Client: The target is a MerR family transcriptional regulator from Betaproteobacteria.

Target sequence: MSEERLFTISDLARDFDITLRTIRFYEEQGLIEPQREGRQRLFTHRDRARLKLILRGKRIGLALSEIREILDLYELARDEASQSLKLLQLLSERKKQLEEQRNDIDAVLSEIVVLEGHCRQVIDTMTGKDATA

Starting minibinder: SLPPSVLRAAEVFPLLTDDPDVYRRALELLLEAAARGEPVDFDLIARIDYQAEQDVARRRAAQ

Modelled complex:
């Protein structure tokens, strides 16, 4: 016996703290395919899980095409090793990009700290607050 | 060794949750379903994920 739980678009928006427009966007992109009952969209457990995968991929910065590949891989019951290898490649590439961004941010912050110090020194000189030690 | 479908399911749950209590509960439910002979497909994984979330939420609300 099948016991199918159905969720409304409002249920999902509340559960994941996202807008109705965001959910409709993923439907328009073909990433989730809810049932239509009149004007109402009804989502299954499968649809809810797909939304979670989409949001997880978006949070770590994957492109929609990469998210679509992941969704297709896990629904097609493919070879376990090939699924893990593809995901590892995507995650490794994104991890590398994030590490480079962090290093760039750190470098810029260091430059700002130096410049702030120079500005404070000039201001102190102009106002007589730069007491020599 | 575990059947390939069970191993595949166990790999999906970390993509669906980063809550270790939900993950542990999902694995328990997966093993119970597999022991009952239920086909391990994405529909089962999705139902288990939701049930695990509800089980953990209920336990936390009772504390």
């Amino acid at each position: 016996m099948s016991e199918e739980r159905l969720f409304t678009i409002s249920d999902l928006a509340r559960d994941f703290d996202i807008t109705l427009r965001t959910i409709r966007f993923y439907e328009e992109q073909g990433l989730i395919e809810p049932q239509r009952e009149g004007r109402q969209r009804l989502f299954t457990h499968r649809d809810r899980a797909r939304l979670k995968l989409i949001l997880r991929g978006k949070r770590i910065g994957l492109a929609l095409s990469e998210i679509r590949e992941i969704l297709d891989l896990y629904e097609l019951a493919r070879d376990e090793a090939s699924q893990s290898l593809k995901l590892l490649q995507l995650l490794s590439e994104r991890k590398k990009q994030l590490e480079e961004q962090r290093n760039d941010i750190d470098a810029v912050l260091s430059e700002i700290v130096v410049l702030e110090g120079h500005c404070r020194q000039v201001i102190d000189t102009m106002t007589g607050k730069d007491a020599t030690a | 060794s575990l059947p390939p479908s069970v191993l595949r399911a166990a790999e999906v749950f970390p993509l669906l949750t980063d809550d270790p209590d939900v993950y542990r509960r999902a694995l328990e439910l997966l093993l119970e379903a597999a022991a009952r002979g239920e086909p391990v497909d994405f529909d089962l994984i999705a139902r288990i994920d939701y049930q695990a979330e509800q089980d953990v939420a209920r336990r936390r609300a009772a504390q």

Consultant: All structures and binding effects here are model predictions, not experimental findings.

Client: Does the binder swap L16K favour or disfavour binding?

Consultant: It is predicted to strongly disfavour binding. Binder Leu16, in helix 1, rests against target Ala49, Lys52 and Leu53, with a backbone hydrogen bond to Lys52. With lysine, no reliable complex emerges, probably because a positive charge suits neither this greasy patch nor the neighbouring lysine.

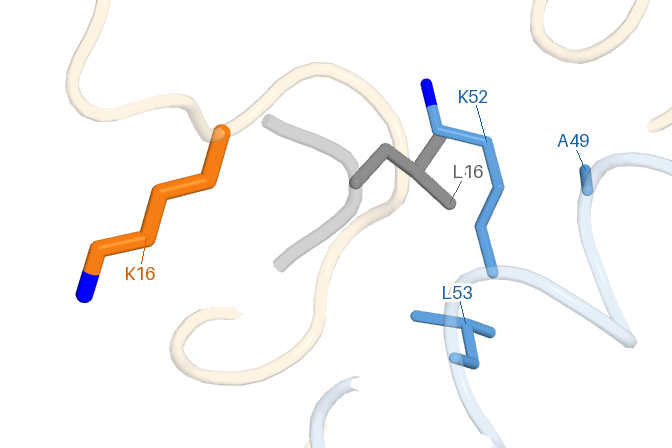
L16K overlaid on the earlier pose by target Ala49, Lys52 and Leu53, with the old side chain gray, the new one orange and target residues blue. These views use one predicted model apiece and draw its polar contacts as dashes; the text goes by what most predictions agree on, which may be fewer bonds.

Client: What happens to binding with P14E, F42R and E53D?

Consultant: It likely drops sharply. Binder Pro14 made a backbone hydrogen bond to target Arg56, binder Phe42 nestled among target Arg46, Ala49, Arg50, Leu53 and Glu75, and binder Glu53 formed salt bridges with target Arg48 and Lys52. The variant cannot be placed reliably. Arginine among arginines may be repelled, but this step doesn't isolate that swap.

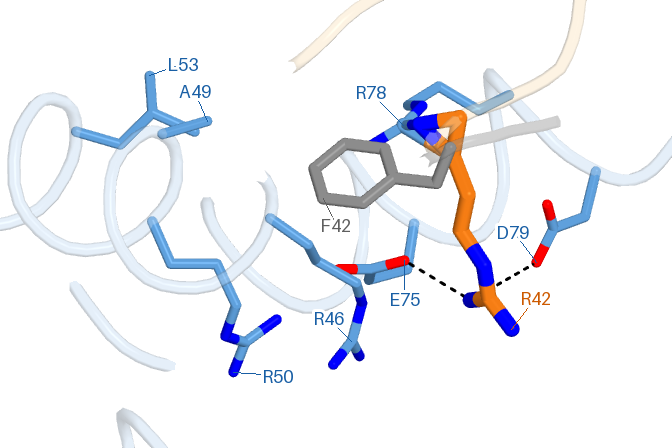
F42R with target Arg46, Ala49, Arg50, Leu53 and Glu75.

Client: Do R8A, E11Q and L16F damage the interface?

Consultant: Yes, binding likely suffers. Binder position 8 trades target Gln83 for Glu80. Binder Gln11 removes a like-charge pairing with target Glu80 but only grazes Ser84. Binder Phe16 keeps leucine's contacts, yet the binder loses its Pro14 bond to target Arg56 and its Phe42 contact with target Glu75. The bulkier ring may disturb the fit.

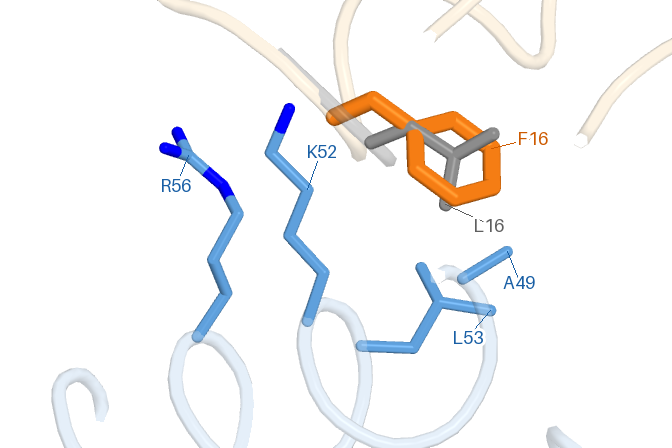
L16F with target Ala49, Lys52, Leu53 and Arg56.

Client: Is the S5D version a better binder than the best design so far?

Consultant: No, they're predicted to be on par. Neither serine nor aspartate at this helix 1 position holds a contact with the target, so the starting design stays.

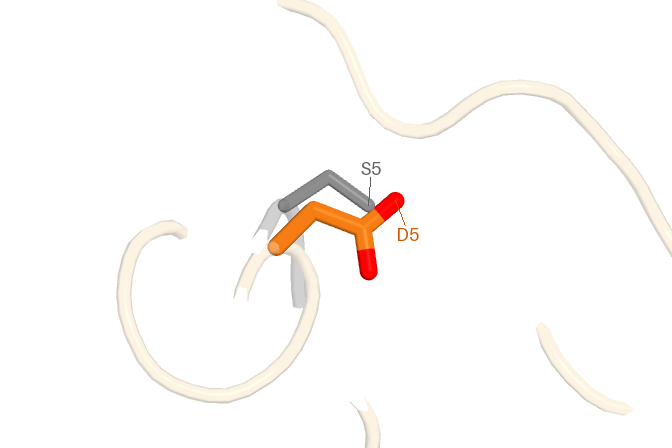
S5D, with no target residue close enough to draw.

Client: Do L16F, T17P and R47K favour or disfavour binding?

Consultant: They are expected to disfavour it heavily. Binder Thr17, in the loop after Leu16, skimmed target Arg56, and binder Arg47 lay against target His45. No dependable pose remains. Proline might distort the backbone beside an enlarged residue 16, though any of the swaps could contribute.

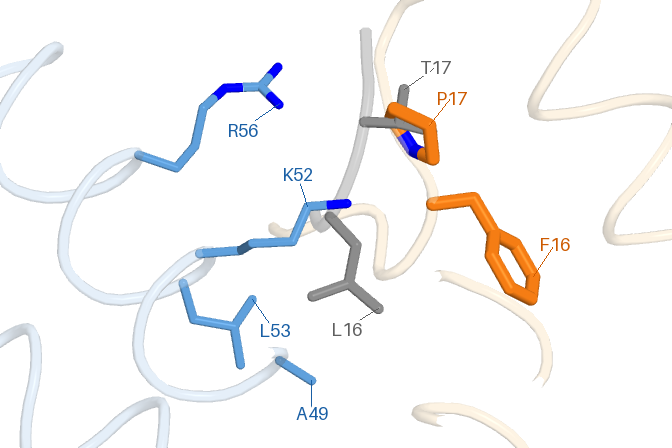
L16F and T17P overlaid on the earlier pose, with target Ala49, Lys52, Leu53 and Arg56.

Client: What happens in the variant with E11Y, P14V and A46G?

Consultant: Binding likely falls steeply. Binder Tyr11 and Val14 find no lasting partner, and Gly46 only brushes target His45, where alanine sat snugly. The salt bridge from binder Asp18 to target Arg59 also goes. New contacts, from binder Arg8 to target Tyr74 and binder Asp49 to target Arg48, apparently cannot compensate.

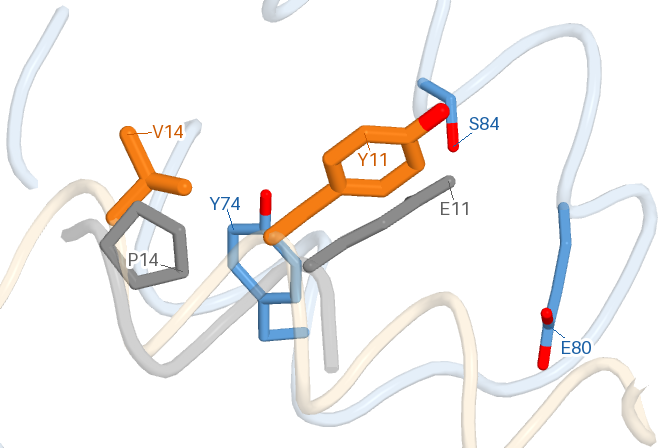
E11Y and P14V with target Tyr74, Glu80 and Ser84.

Client: Can you tell me whether V12T, D49G and E53Q damage the interface?

Consultant: Yes, binding likely suffers badly. Binder Val12 touched target Tyr74, while binder Asp49 and Glu53 paired with target Lys52, and Glu53 with target Arg48 too. The variant has no convincing pose, plausibly because it removes both acids and makes a greasy contact more polar.

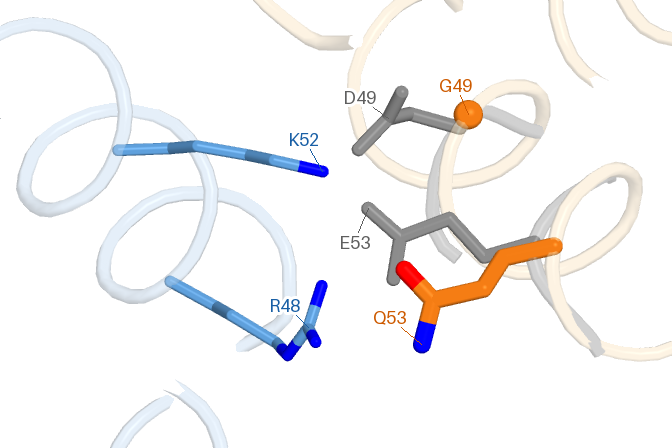
E53Q and D49G with target Arg48 and Lys52.

Client: Do L7P, R8S and Y50W make a better binder?

Consultant: No, a far poorer one is predicted. Binder Trp50 keeps tyrosine's contacts with target Phe7, His45 and Arg48 and adds Arg5. But the binder shifts: its Ser8 barely reaches target Tyr74, its Leu15 leaves target Leu53 and Tyr74, and its Pro14 releases target Arg56. Proline within helix 1 may be the disruption.

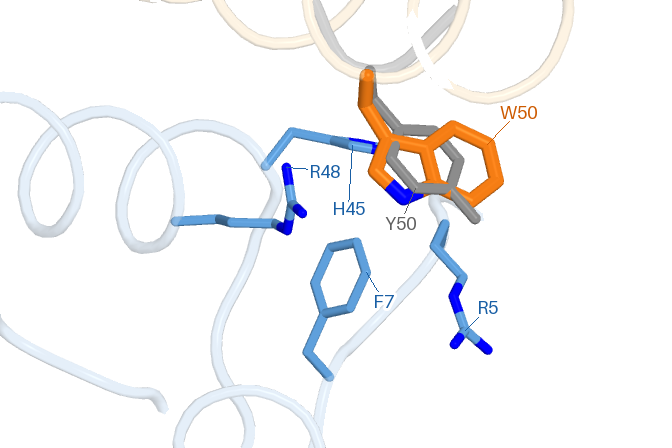
Y50W with target Arg5, Phe7, His45 and Arg48, the old binder overlaid on the new pose.

Client: Does V12I favour or disfavour binding?

Consultant: It is predicted to favour binding. Binder Ile12 leans on target Tyr74 as valine did, and binder Arg8 now joins it there. The extra carbon probably fills the space beside the ring better. This swap is carried forward in the best design so far.

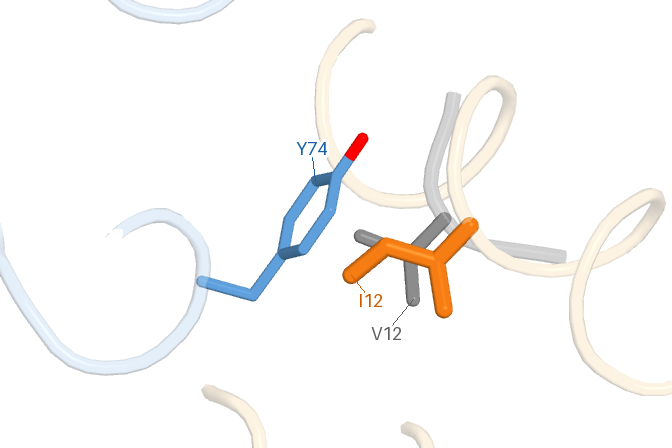
V12I with target Tyr74.

Client: What happens on adding D43W, D49Q and Y50D?

Consultant: Binding likely goes far down. In binder helix 3, Asp43 and Asp49 formed salt bridges with target Arg46 and Lys52 respectively, and binder Tyr50 covered target Phe7, His45 and Arg48. Losing both charge pairs and the ring may explain why no trustworthy complex appears.

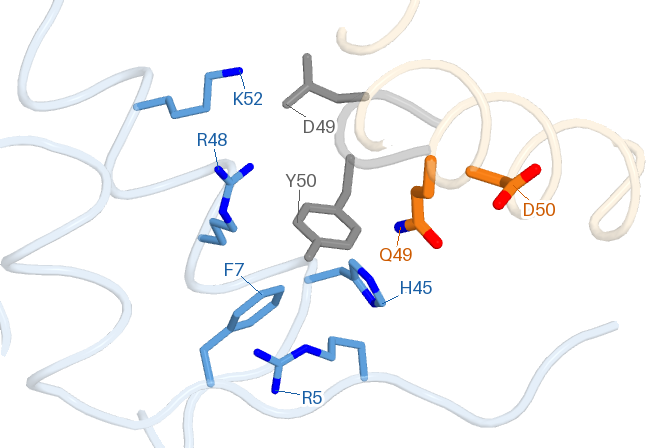
Y50D and D49Q overlaid on the earlier pose, with target Phe7, His45, Arg48 and Lys52.

Client: Does P39E damage the interface?

Consultant: No, binding likely holds. This binder loop position makes no persistent target contact as proline or glutamate, so the new charge seems to have no partner. The swap isn't kept.

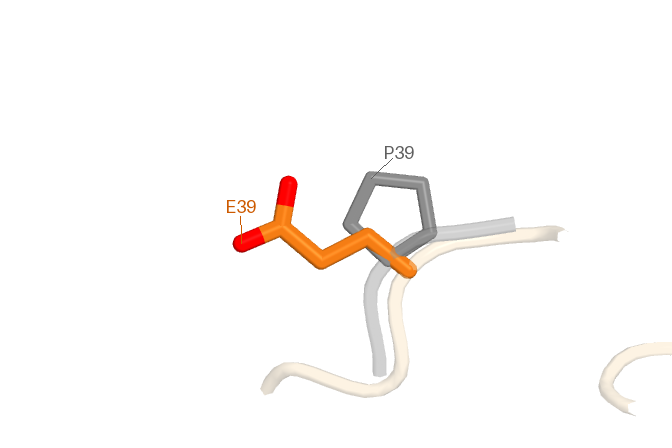
P39E, with no target residue near enough to show.

Client: Is the version with R8I, E11D and E53D better than the best design so far?

Consultant: No, it's modelled as a much poorer binder. Binder Arg8 touched target Tyr74 and hydrogen-bonded to the backbone of target Leu76, while binder Glu11 bonded to target Ser84. Now the pose is uncertain. Isoleucine's side chain cannot hydrogen-bond, and the shorter aspartates may fall short of target Ser84, Arg48 and Lys52.

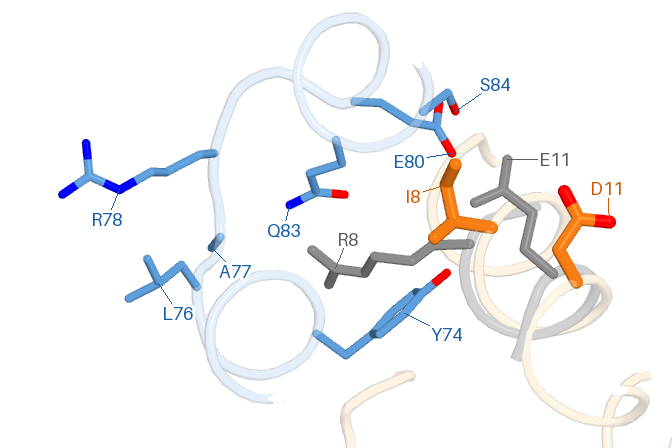
R8I and E11D overlaid on the earlier pose, with target Tyr74, Leu76, Gln83 and Ser84.

Client: Do S5D, R24Q and V40L favour or disfavour binding?

Consultant: They favour it in the prediction, and all are kept. Binder Asp5 now just grazes target Glu80, while binder positions 24, in helix 2, and 40, in a loop, have no stable target contact before or after. The contacts don't explain the gain, and S5D alone made little difference earlier.

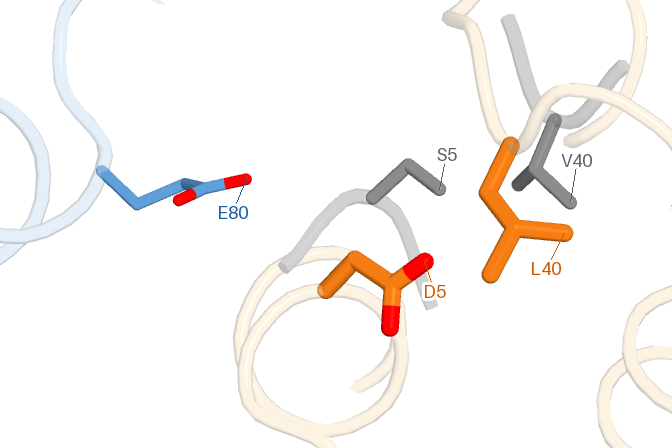
S5D and V40L with target Glu80.

Client: What happens to binding with P14G, L29I and Q54E?

Consultant: It likely stays put. Binder Gly14 keeps the backbone bond to target Arg56, and binder positions 29 and 54, in helices 2 and 3, remain off the interface. Binder Arg8 gains bonds to the target backbone at Tyr74 and Ala77, but packing on target Leu53 and Leu87 thins, perhaps cancelling that. None is kept.

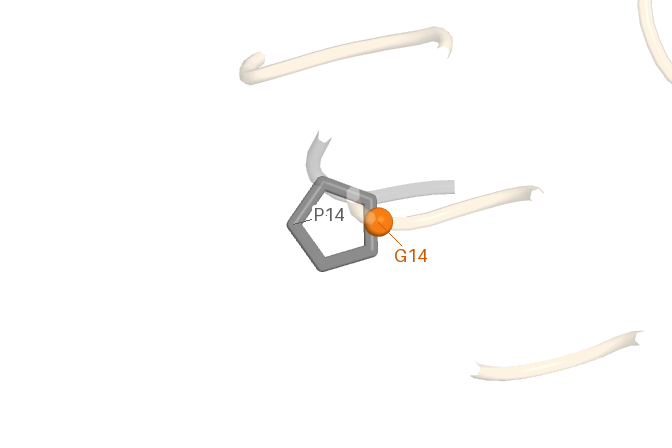
P14G, with no target residue close enough to draw.

Client: Do P14G, L15M and A35G damage the interface?

Consultant: No, they likely benefit binding, and all carry forward. Binder Leu15 touched target Leu53 and Leu87. Methionine instead lies against target Arg56, Tyr74 and Leu87, with a backbone hydrogen bond to Arg56. Binder Gly14 keeps its bond, binder Gly35 in helix 2 stays off the target, and binder Glu11 gains a bond to target Gln83. Flexible methionine may fit better, though this step doesn't isolate it.

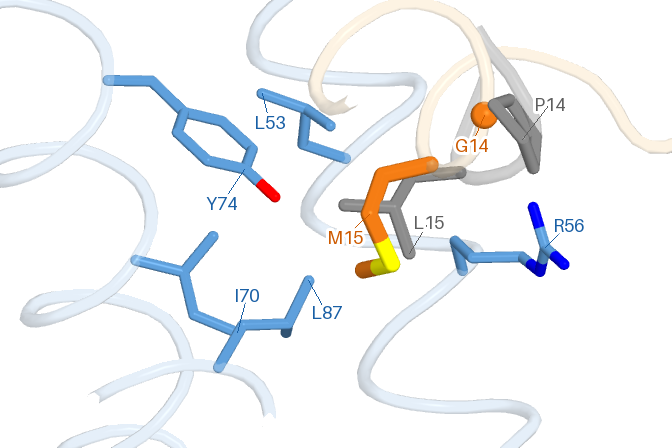
L15M and P14G with target Leu53, Arg56, Ile70, Tyr74 and Leu87.

Client: Do E11T, M15F and Y50F give a better binder than the best design so far?

Consultant: No, a poorer one is expected. Binder Thr11 loses glutamate's hydrogen bonds to target Gln83 and Ser84. Binder Phe15 reaches target Leu53, Ile60 and Ile70 but leaves Leu87, while binder Phe50 keeps tyrosine's partners. The lost polar bonds may outweigh the added packing.

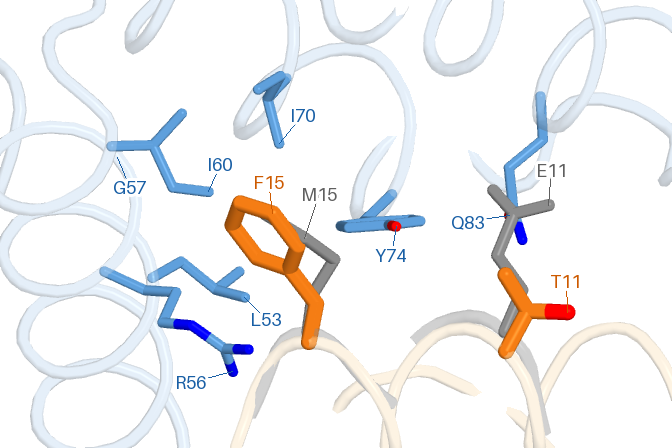
M15F and E11T with target Leu53, Arg56, Ile60, Ile70, Tyr74 and Gln83.

Client: Which design is best overall?

Consultant: The one carrying S5D, V12I, P14G, L15M, R24Q, A35G and V40L. It is predicted to bind far better than the start, with a confidently modelled interface.

Final sequence: SLPPDVLRAAEIFGMLTDDPDVYQRALELLLEAAGRGEPLDFDLIARIDYQAEQDVARRRAAQ

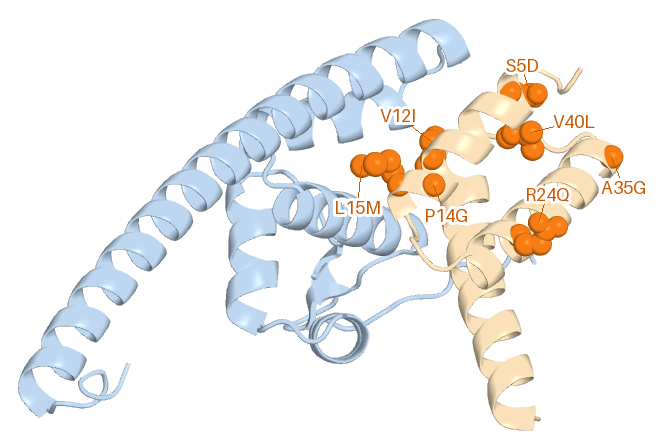
The whole final complex, with the target pale blue, the binder pale orange and side chains that differ from the start as orange spheres.

Client: What does this target want from a binder?

Consultant: The predictions favour a greasy centre bordered by polar partners. In binder helix 1, that means isoleucine at 12 against target Tyr74, the only gain traced to a single swap, methionine at 15, and leucine at 16 against target Ala49, Lys52 and Leu53. The binder's long Arg8 and Glu11 supply hydrogen bonds around target Gln83, and its backbone at 14 and 15 holds target Arg56.

In helix 3, they favour the binder's aromatic Phe42 and Tyr50, with Ala46 and Arg47 against target His45. Acids meet the target's positive charges: binder Asp43, Asp49, Glu53 and the loop's Asp18 together engage target Arg46, Arg48, Lys52 and Arg59.

They argue against lysine at binder position 16. From combined swaps, and so less certainly, they also discourage phenylalanine at 16, arginine at 42, proline at 7 or 17, and shortening or neutralising the interface acids.